# Mutational analysis of a minibinder against a surface antigen domain-containing protein

The target is a surface antigen domain-containing protein from Gammaproteobacteria.

Target sequence: MDEDDRYRANEAMESSPSHETTSWRNPDTGNYYEVTPTRTYDSSTGPCRDYTTEAIIDGRRETIHGTACRHVDGNWVAEN

Starting binder sequence: QSRAARVQEDYRAVVDDLAREYGGSPEFQTAKNTFVTLLDAAERRSPGDVSDADYAALKAAFDRVIDVVEAQ

Co-folded model of the target and the binder:
Amino acid sequence: MDEDDRYRANEAMESSPSHETTSWRNPDTGNYYEVTPTRTYDSSTGPCRDYTTEAIIDGRRETIHGTACRHVDGNWVAEN
Amino acid sequence: QSRAARVQEDYRAVVDDLAREYGGSPEFQTAKNTFVTLLDAAERRSPGDVSDADYAALKAAFDRVIDVVEAQ
């Protein structure tokens, strides 16, 4: 996952409704990603979202479930 | 470029990349042909005219291509 991929993932966490999938292909690497936020909740440091990421890398599918929280600068930072 | 059109373009690019390595496989060609049929139909339509059911069918065909590649 490069800088462009992190930017697109951050935009998905910032603006996508829960259960809506944002997808993209990185033209430099050929990797394909899907990000789907699933739940939004408040924490002591700001809003957090659970999410699922699917990646297709060299024809292999990888699925990751995680949680990220929004920092004041607008970056969503993974807890795991 | 609309979100639907970009998704369609991305799907095609992923499948085209895989065809360079897996194009000799009959199983890949079968899955790719189904996918291309649905993609071509979707690309002929305006983005707002691609229904949720049409998108689901396209995604299923795309996933089938990936499943075949993973089985190689």

All structures and outcomes described here are computed predictions, untested by experiment.

## 1. Ala13Leu and Lys59Arg

With Ala13Leu in helix 1 and Lys59Arg in helix 3, the binder ranks higher than the starting design. Leucine keeps alanine's contact with target Arg25 while offering more nonpolar surface. Arginine retains the salt bridge to target Glu34, and its broad charged group also reaches Glu54. Binder Asp10 and Leu18 gain packing against target Tyr32 and Gly59, respectively. Either mutation may be responsible, and this candidate becomes the reference for further changes.

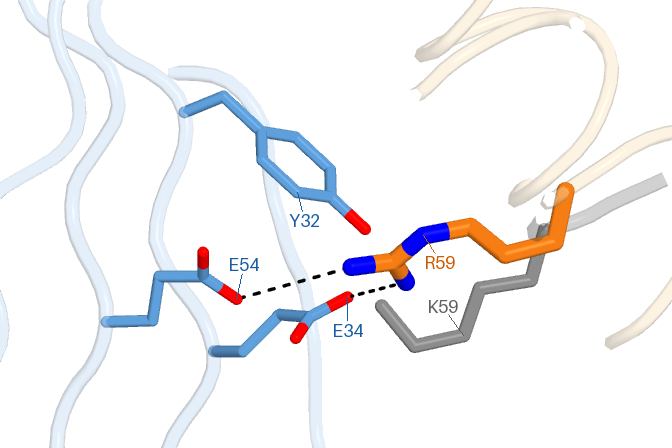
Lys59Arg beside target Tyr32, Glu34 and Glu54, with the old side chain gray, the new one orange and target residues blue. These views use one predicted model apiece and draw its polar contacts as dashes; some don't hold up in repeat predictions, and the text doesn't count them.

## 2. Asp10Asn, Leu58Gly and Asp63Ser

Computed binding falls sharply with Asp10Asn, Leu58Gly and Asp63Ser. In helix 1, neutral Asn10 leaves target Arg25, hydrogen-bonding to Ser23 and touching Trp24. In helix 3, Ser63 forfeits the salt bridge to target Arg61, while position 58 makes no lasting contact. Removing negative charges near arginines could be costly, but the effects are not separated.

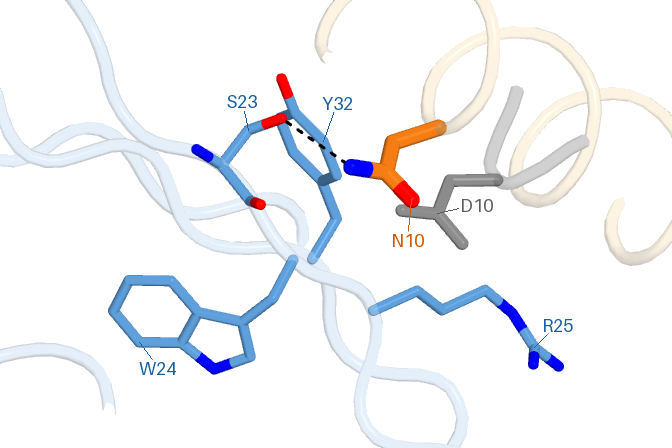
Asp10Asn with target Ser23, Trp24, Arg25 and Tyr32.

## 3. Glu21Gln, Leu58Gly and Asp63Ser

Combining Glu21Gln with Leu58Gly and Asp63Ser is predicted to boost binding, and all three enter the reference. Ser63 replaces the salt bridge to target Arg61 with a hydrogen bond and preserves the backbone hydrogen bond. Binder Asp67 and Glu70 already pair with that arginine, perhaps making another acid unnecessary. Binder positions 21 and 58 lack stable contacts, and Arg59 loses target Glu54, so the contacts do not readily explain the gain.

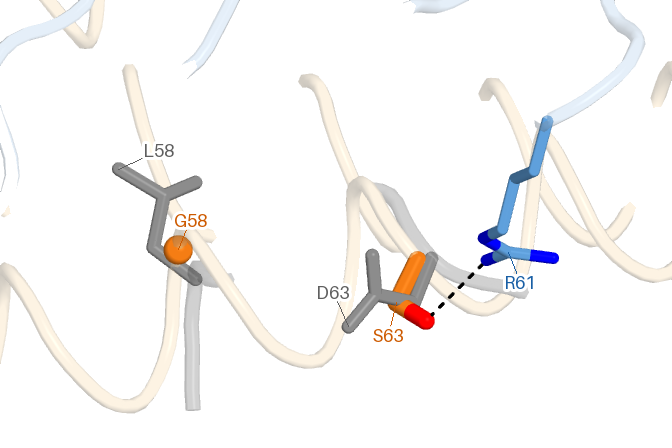
Asp63Ser and Leu58Gly with target Arg61.

## 4. Val7Ile and Tyr11Met

The helix 1 pair Val7Ile and Tyr11Met ranks far below the reference. Val7 only grazes target Ser23 and Tyr32, whereas the larger isoleucine rests against Ser23. Methionine maintains tyrosine's contact with target Tyr32, though without an aromatic ring. Since packing persists, the cause is unclear.

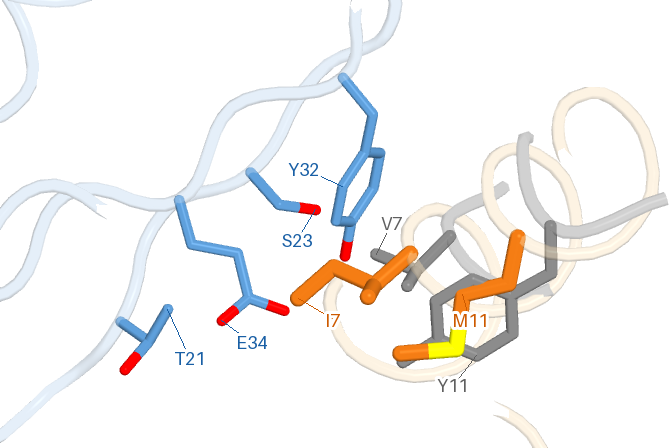
Val7Ile and Tyr11Met near target Thr21, Ser23, Tyr32 and Glu34.

## 5. Ala5Gly, Val7Ile and Asp10Asn

Together, Ala5Gly, Val7Ile and Asp10Asn are predicted to be severely damaging. Ile7 meets target Thr21, Asn10 trades target Arg25 for Ser23, and binder Leu18 loses target Gly59, suggesting that helix 1 shifts. Gly5 has no steady partner, but its flexibility may weaken the helix.

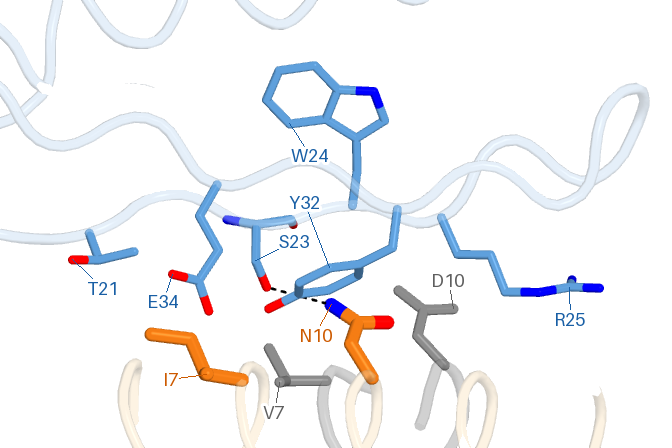
Asp10Asn and Val7Ile near target Thr21, Ser23, Arg25 and Tyr32.

## 6. Asp10Tyr and Leu18Gln

By the model, a candidate carrying Asp10Tyr and Leu18Gln is much less likely to bind. No reliable complex emerges. In the reference, Asp10 lies against target Arg25 and Tyr32, and Leu18 against the target's Asp58–Gly59 loop. A bulky ring might crowd the first site, and a polar amide might pack poorly at the second.

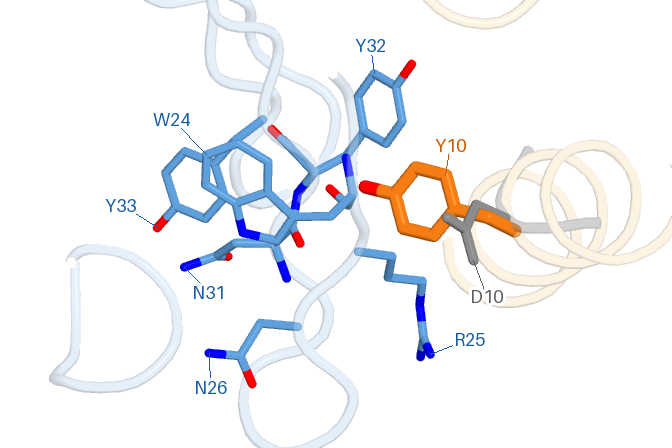
Asp10Tyr overlaid on the reference pose, near target Trp24, Arg25 and Tyr32.

## 7. Val7Ile and Asp10Asn

Val7Ile with Asp10Asn lowers computed binding. Ile7 again meets target Thr21 and Asn10 bonds to target Ser23, while their helix loses packing on target Arg25 and Gly59. A new salt bridge from binder Arg3 to target Glu20 apparently fails to compensate. The decline is milder than in candidate 5, consistent with an added cost from Gly5.

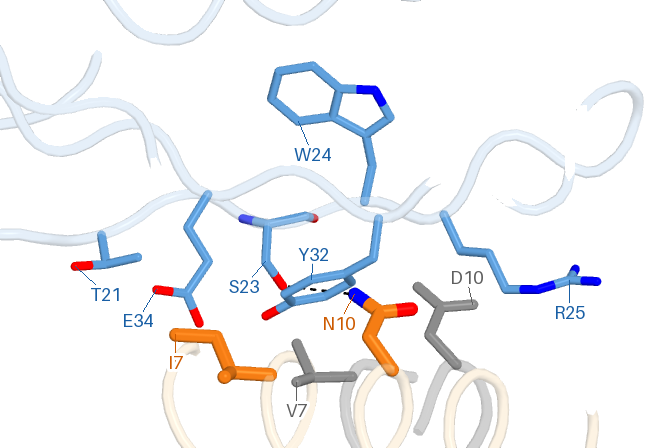
Asp10Asn and Val7Ile with target Thr21, Ser23, Arg25 and Tyr32.

## 8. Asp10Asn and Tyr11Met

Asp10Asn and Tyr11Met are predicted to be tolerated, ranking about level with the reference, which is retained. Asn10 hydrogen-bonds to target Ser23, Met11 merely brushes target Tyr32 and Glu34, and binder Leu18 and Phe62 lose their packing. Neither mutation is therefore always harmful, which casts suspicion on Ile7 in candidates 4 and 7.

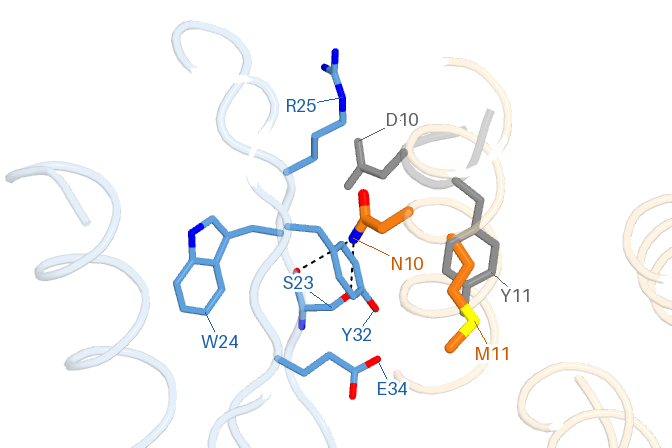
Asp10Asn and Tyr11Met beside target Ser23, Arg25, Tyr32 and Glu34.

## 9. Val7Ile, Asp10Asn and Ala53Asp

This candidate, bearing Val7Ile, Asp10Asn and Ala53Asp, ranks far lower. Ile7 and Asn10 engage target Thr21, Ser23 and Tyr32 as in candidate 7. The steeper drop points to Asp53 in helix 3, yet neither residue at that position steadily touches the target, leaving the mechanism unresolved.

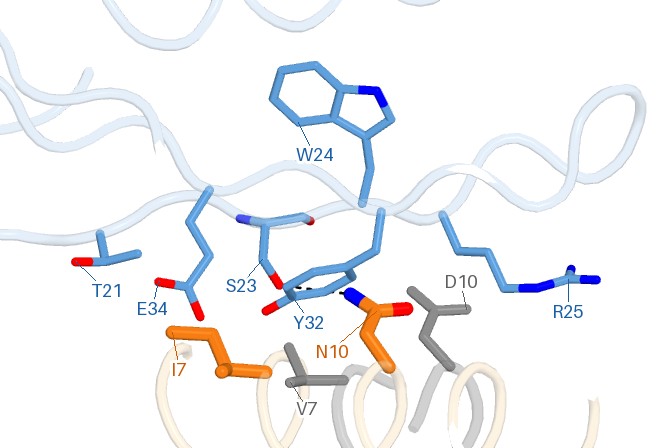
Asp10Asn and Val7Ile facing target Thr21, Ser23, Arg25 and Tyr32.

## 10. Asp10Tyr, Asp67Glu and Glu70Trp

Asp10Tyr, Asp67Glu and Glu70Trp are predicted to diminish binding greatly. The binder's placement becomes uncertain. Glu67 conserves its charge, but tryptophan cannot reproduce Glu70's salt bridge to target Arg61. Tyr10, shared with candidate 6, may also fit poorly beside target Arg25.

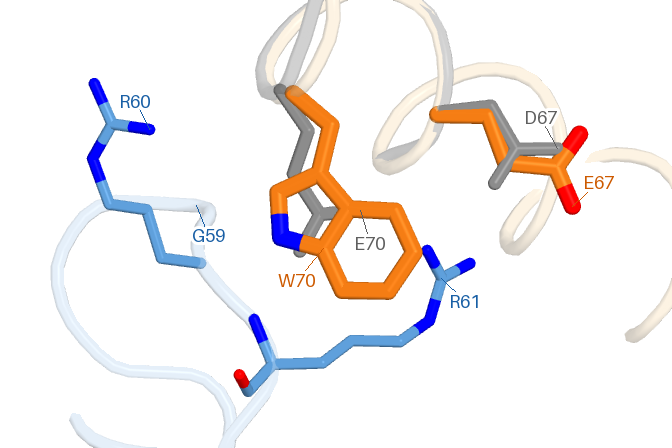
Glu70Trp and Asp67Glu overlaid on the reference pose, with target Gly59, Arg60 and Arg61.

## 11. Ala4Arg and Val7Ile

Computed binding drops steeply with Ala4Arg and Val7Ile. Arg4, like alanine, finds no lasting partner. Ile7 meets target Thr21, while binder Asp10 moves from target Arg25 to Ser23 and binder Leu18 leaves target Gly59. This rearrangement thus occurs without Asn10, possibly because isoleucine's extra bulk displaces the helix.

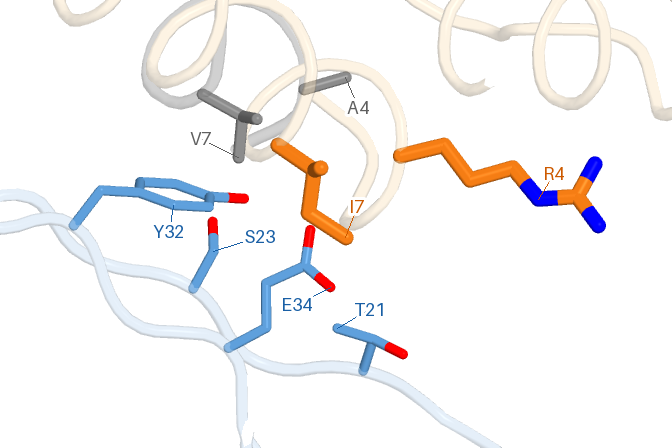
Val7Ile and Ala4Arg with target Thr21, Ser23, Tyr32 and Glu34.

## 12. Ala4Arg and Asp10Asn

Pairing Ala4Arg with Asp10Asn gives a lower rank. Arg4 remains unengaged, and Asn10 again bonds to target Ser23. Binder Leu13, Leu18 and Phe62 lose target Arg25, Gly59 and Ile56, respectively, and this lost packing may outweigh the new polar contacts.

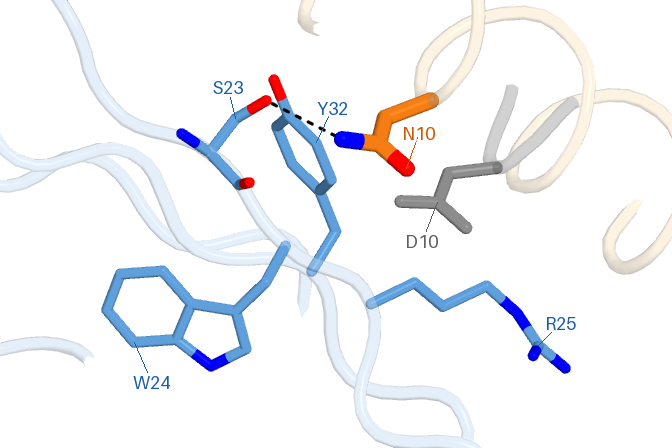
Asp10Asn beside target Ser23, Trp24, Arg25 and Tyr32.

## 13. Leu13His, Asp67Met and Glu70Asn

The model makes binding far less likely with Leu13His, Asp67Met and Glu70Asn. It yields no dependable arrangement, so only the old contacts offer clues. Both acids that pair with target Arg61 become neutral, and a polar ring replaces the leucine lying against target Arg25.

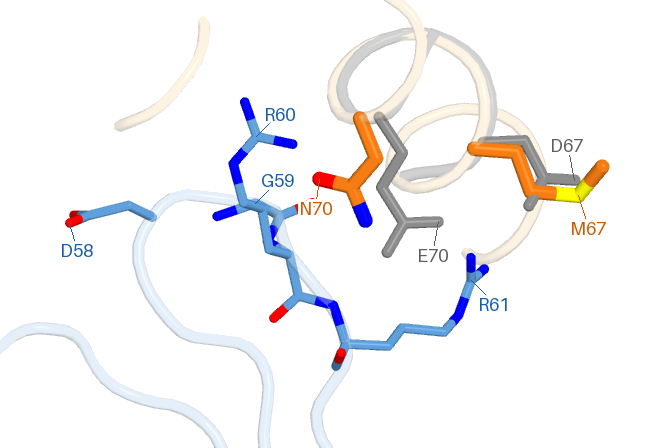
Glu70Asn and Asp67Met overlaid on the reference pose, near target Asp58 through Arg61.

## 14. Gln8Leu and Asp10Asn

Gln8Leu and Asp10Asn leave computed binding essentially unchanged, and neither is carried forward. Position 8 in helix 1 has no persistent contact before or after. Asn10 bonds to target Ser23 and binder Arg3 engages target Ser16, Glu20 and Thr22, perhaps balancing the packing lost at target Arg25 and Gly59.

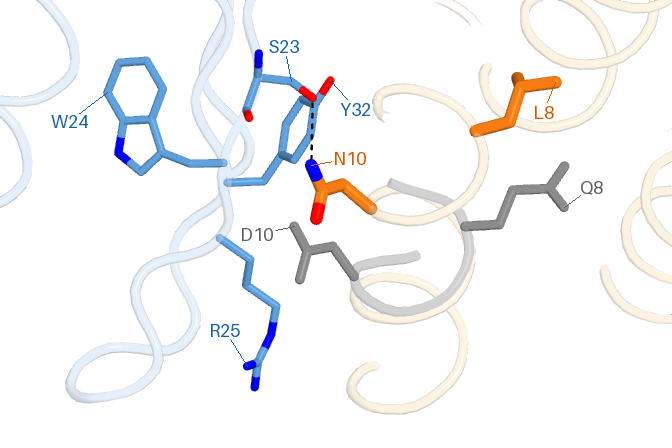
Asp10Asn and Gln8Leu with target Ser23, Trp24, Arg25 and Tyr32.

## 15. Arg3Ile, Val7Glu and Leu13Ile

In helix 1, Arg3Ile, Val7Glu and Leu13Ile are predicted to be highly damaging. The new contacts cannot be assigned with confidence. Arg3 and Val7 only skim the target in the reference, but the mutations alter charge at both sites. Isoleucine, branched near the backbone, may also fit target Arg25 less well than Leu13.

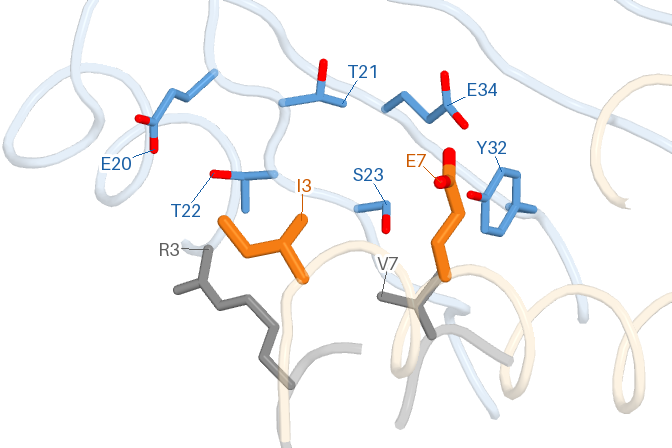
Val7Glu and Arg3Ile near target Glu20, Thr21, Ser23 and Tyr32.

## 16. Arg3Ile, Ile66Val and Glu70Asn

With Arg3Ile, Ile66Val and Glu70Asn, the binder ranks much lower. Its bound position is unresolved. Valine shortens a side chain that nestles among target Ile56, Gly59 and Arg61, while Asn70 removes a charge paired with that arginine. Either could matter, as could replacing binder Arg3.

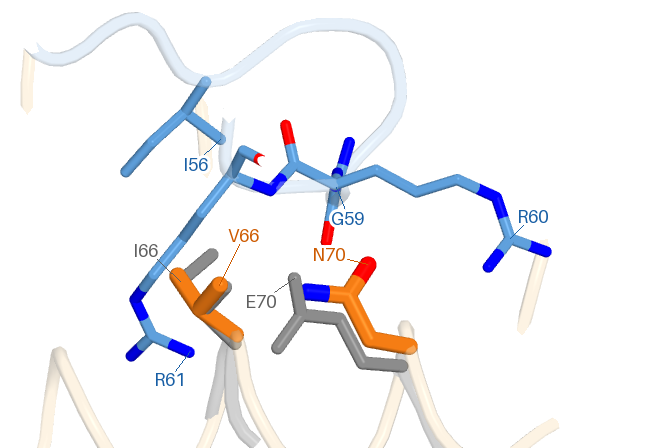
Glu70Asn and Ile66Val overlaid on the reference pose, with target Ile56, Gly59, Arg60 and Arg61.

## 17. Arg3Ser and Val69Ser

Arg3Ser and Val69Ser send computed binding sharply down. Ser3 loses arginine's glancing contact with target Thr21. Ser69 still touches target Gly59 and adds a hydrogen bond to its backbone, but binder Phe62 loses target Ile56. Nonpolar cover may suit this loop better than a hydroxyl that must shed water, although the mutation is not isolated.

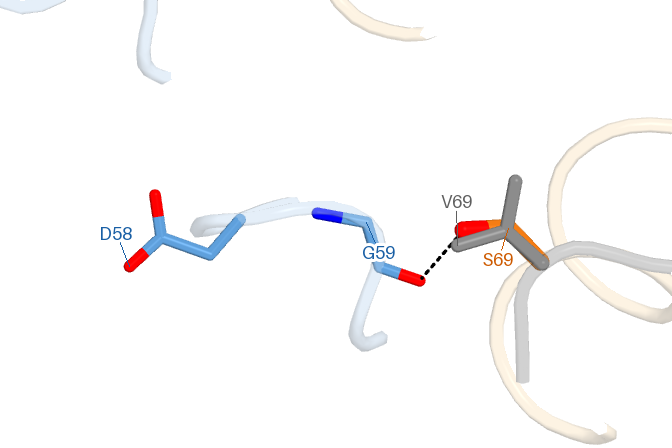
Val69Ser beside target Asp58 and Gly59.

## 18. Val7Leu, Val14Gln and Ser63Lys

Introducing Val7Leu, Val14Gln and Ser63Lys is predicted to diminish binding severely. No trustworthy pose results. Plausible causes include added bulk near target Ser23, a polar amide where Val14 meets target Tyr32, and a positive charge where Ser63 bonds to target Arg61.

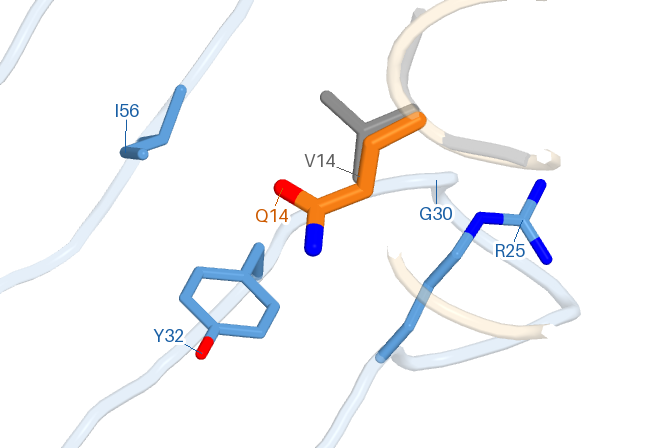
Val14Gln overlaid on the reference pose, near target Arg25, Gly30, Tyr32 and Ile56.

## The resulting design and the target's preferences

Candidate 3 is the best overall and ranks far above the start. It carries Ala13Leu, Glu21Gln, Leu58Gly, Lys59Arg and Asp63Ser, and its interface is confidently predicted.

Final binder sequence: QSRAARVQEDYRLVVDDLARQYGGSPEFQTAKNTFVTLLDAAERRSPGDVSDADYAAGRAAFSRVIDVVEAQ

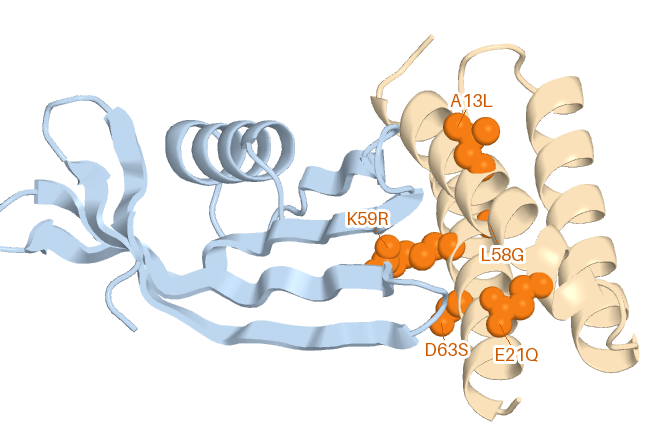
The whole final complex, with the target pale blue, the binder pale orange and side chains differing from the start as orange spheres.

On helix 1, the predictions favor Asp10, Tyr11 and Val14 against target Tyr32, nonpolar Leu13 and acidic Asp17 at target Arg25, and Leu18 on the target's Asp58–Gly59 loop. On helix 3, they favor positive Arg59 opposite target Glu34, and hydrophobic Phe62, Ile66 and Val69 over target Ile56 and Gly59. Target Arg61 is best served by small, polar Ser63 alongside acidic Asp67 and Glu70.

Because mutations always come in groups, individual preferences remain inferences. Candidates rank lower whenever they enlarge binder Val7, put tyrosine at position 10, remove the acid at 70, or make 14, 18 or 69 polar. Asn10 and Met11 are tolerated only in some combinations. Overall, the predictions favor preserving nonpolar packing and charge pairing around the target's arginines over adding hydrogen bonds at the edge of the site.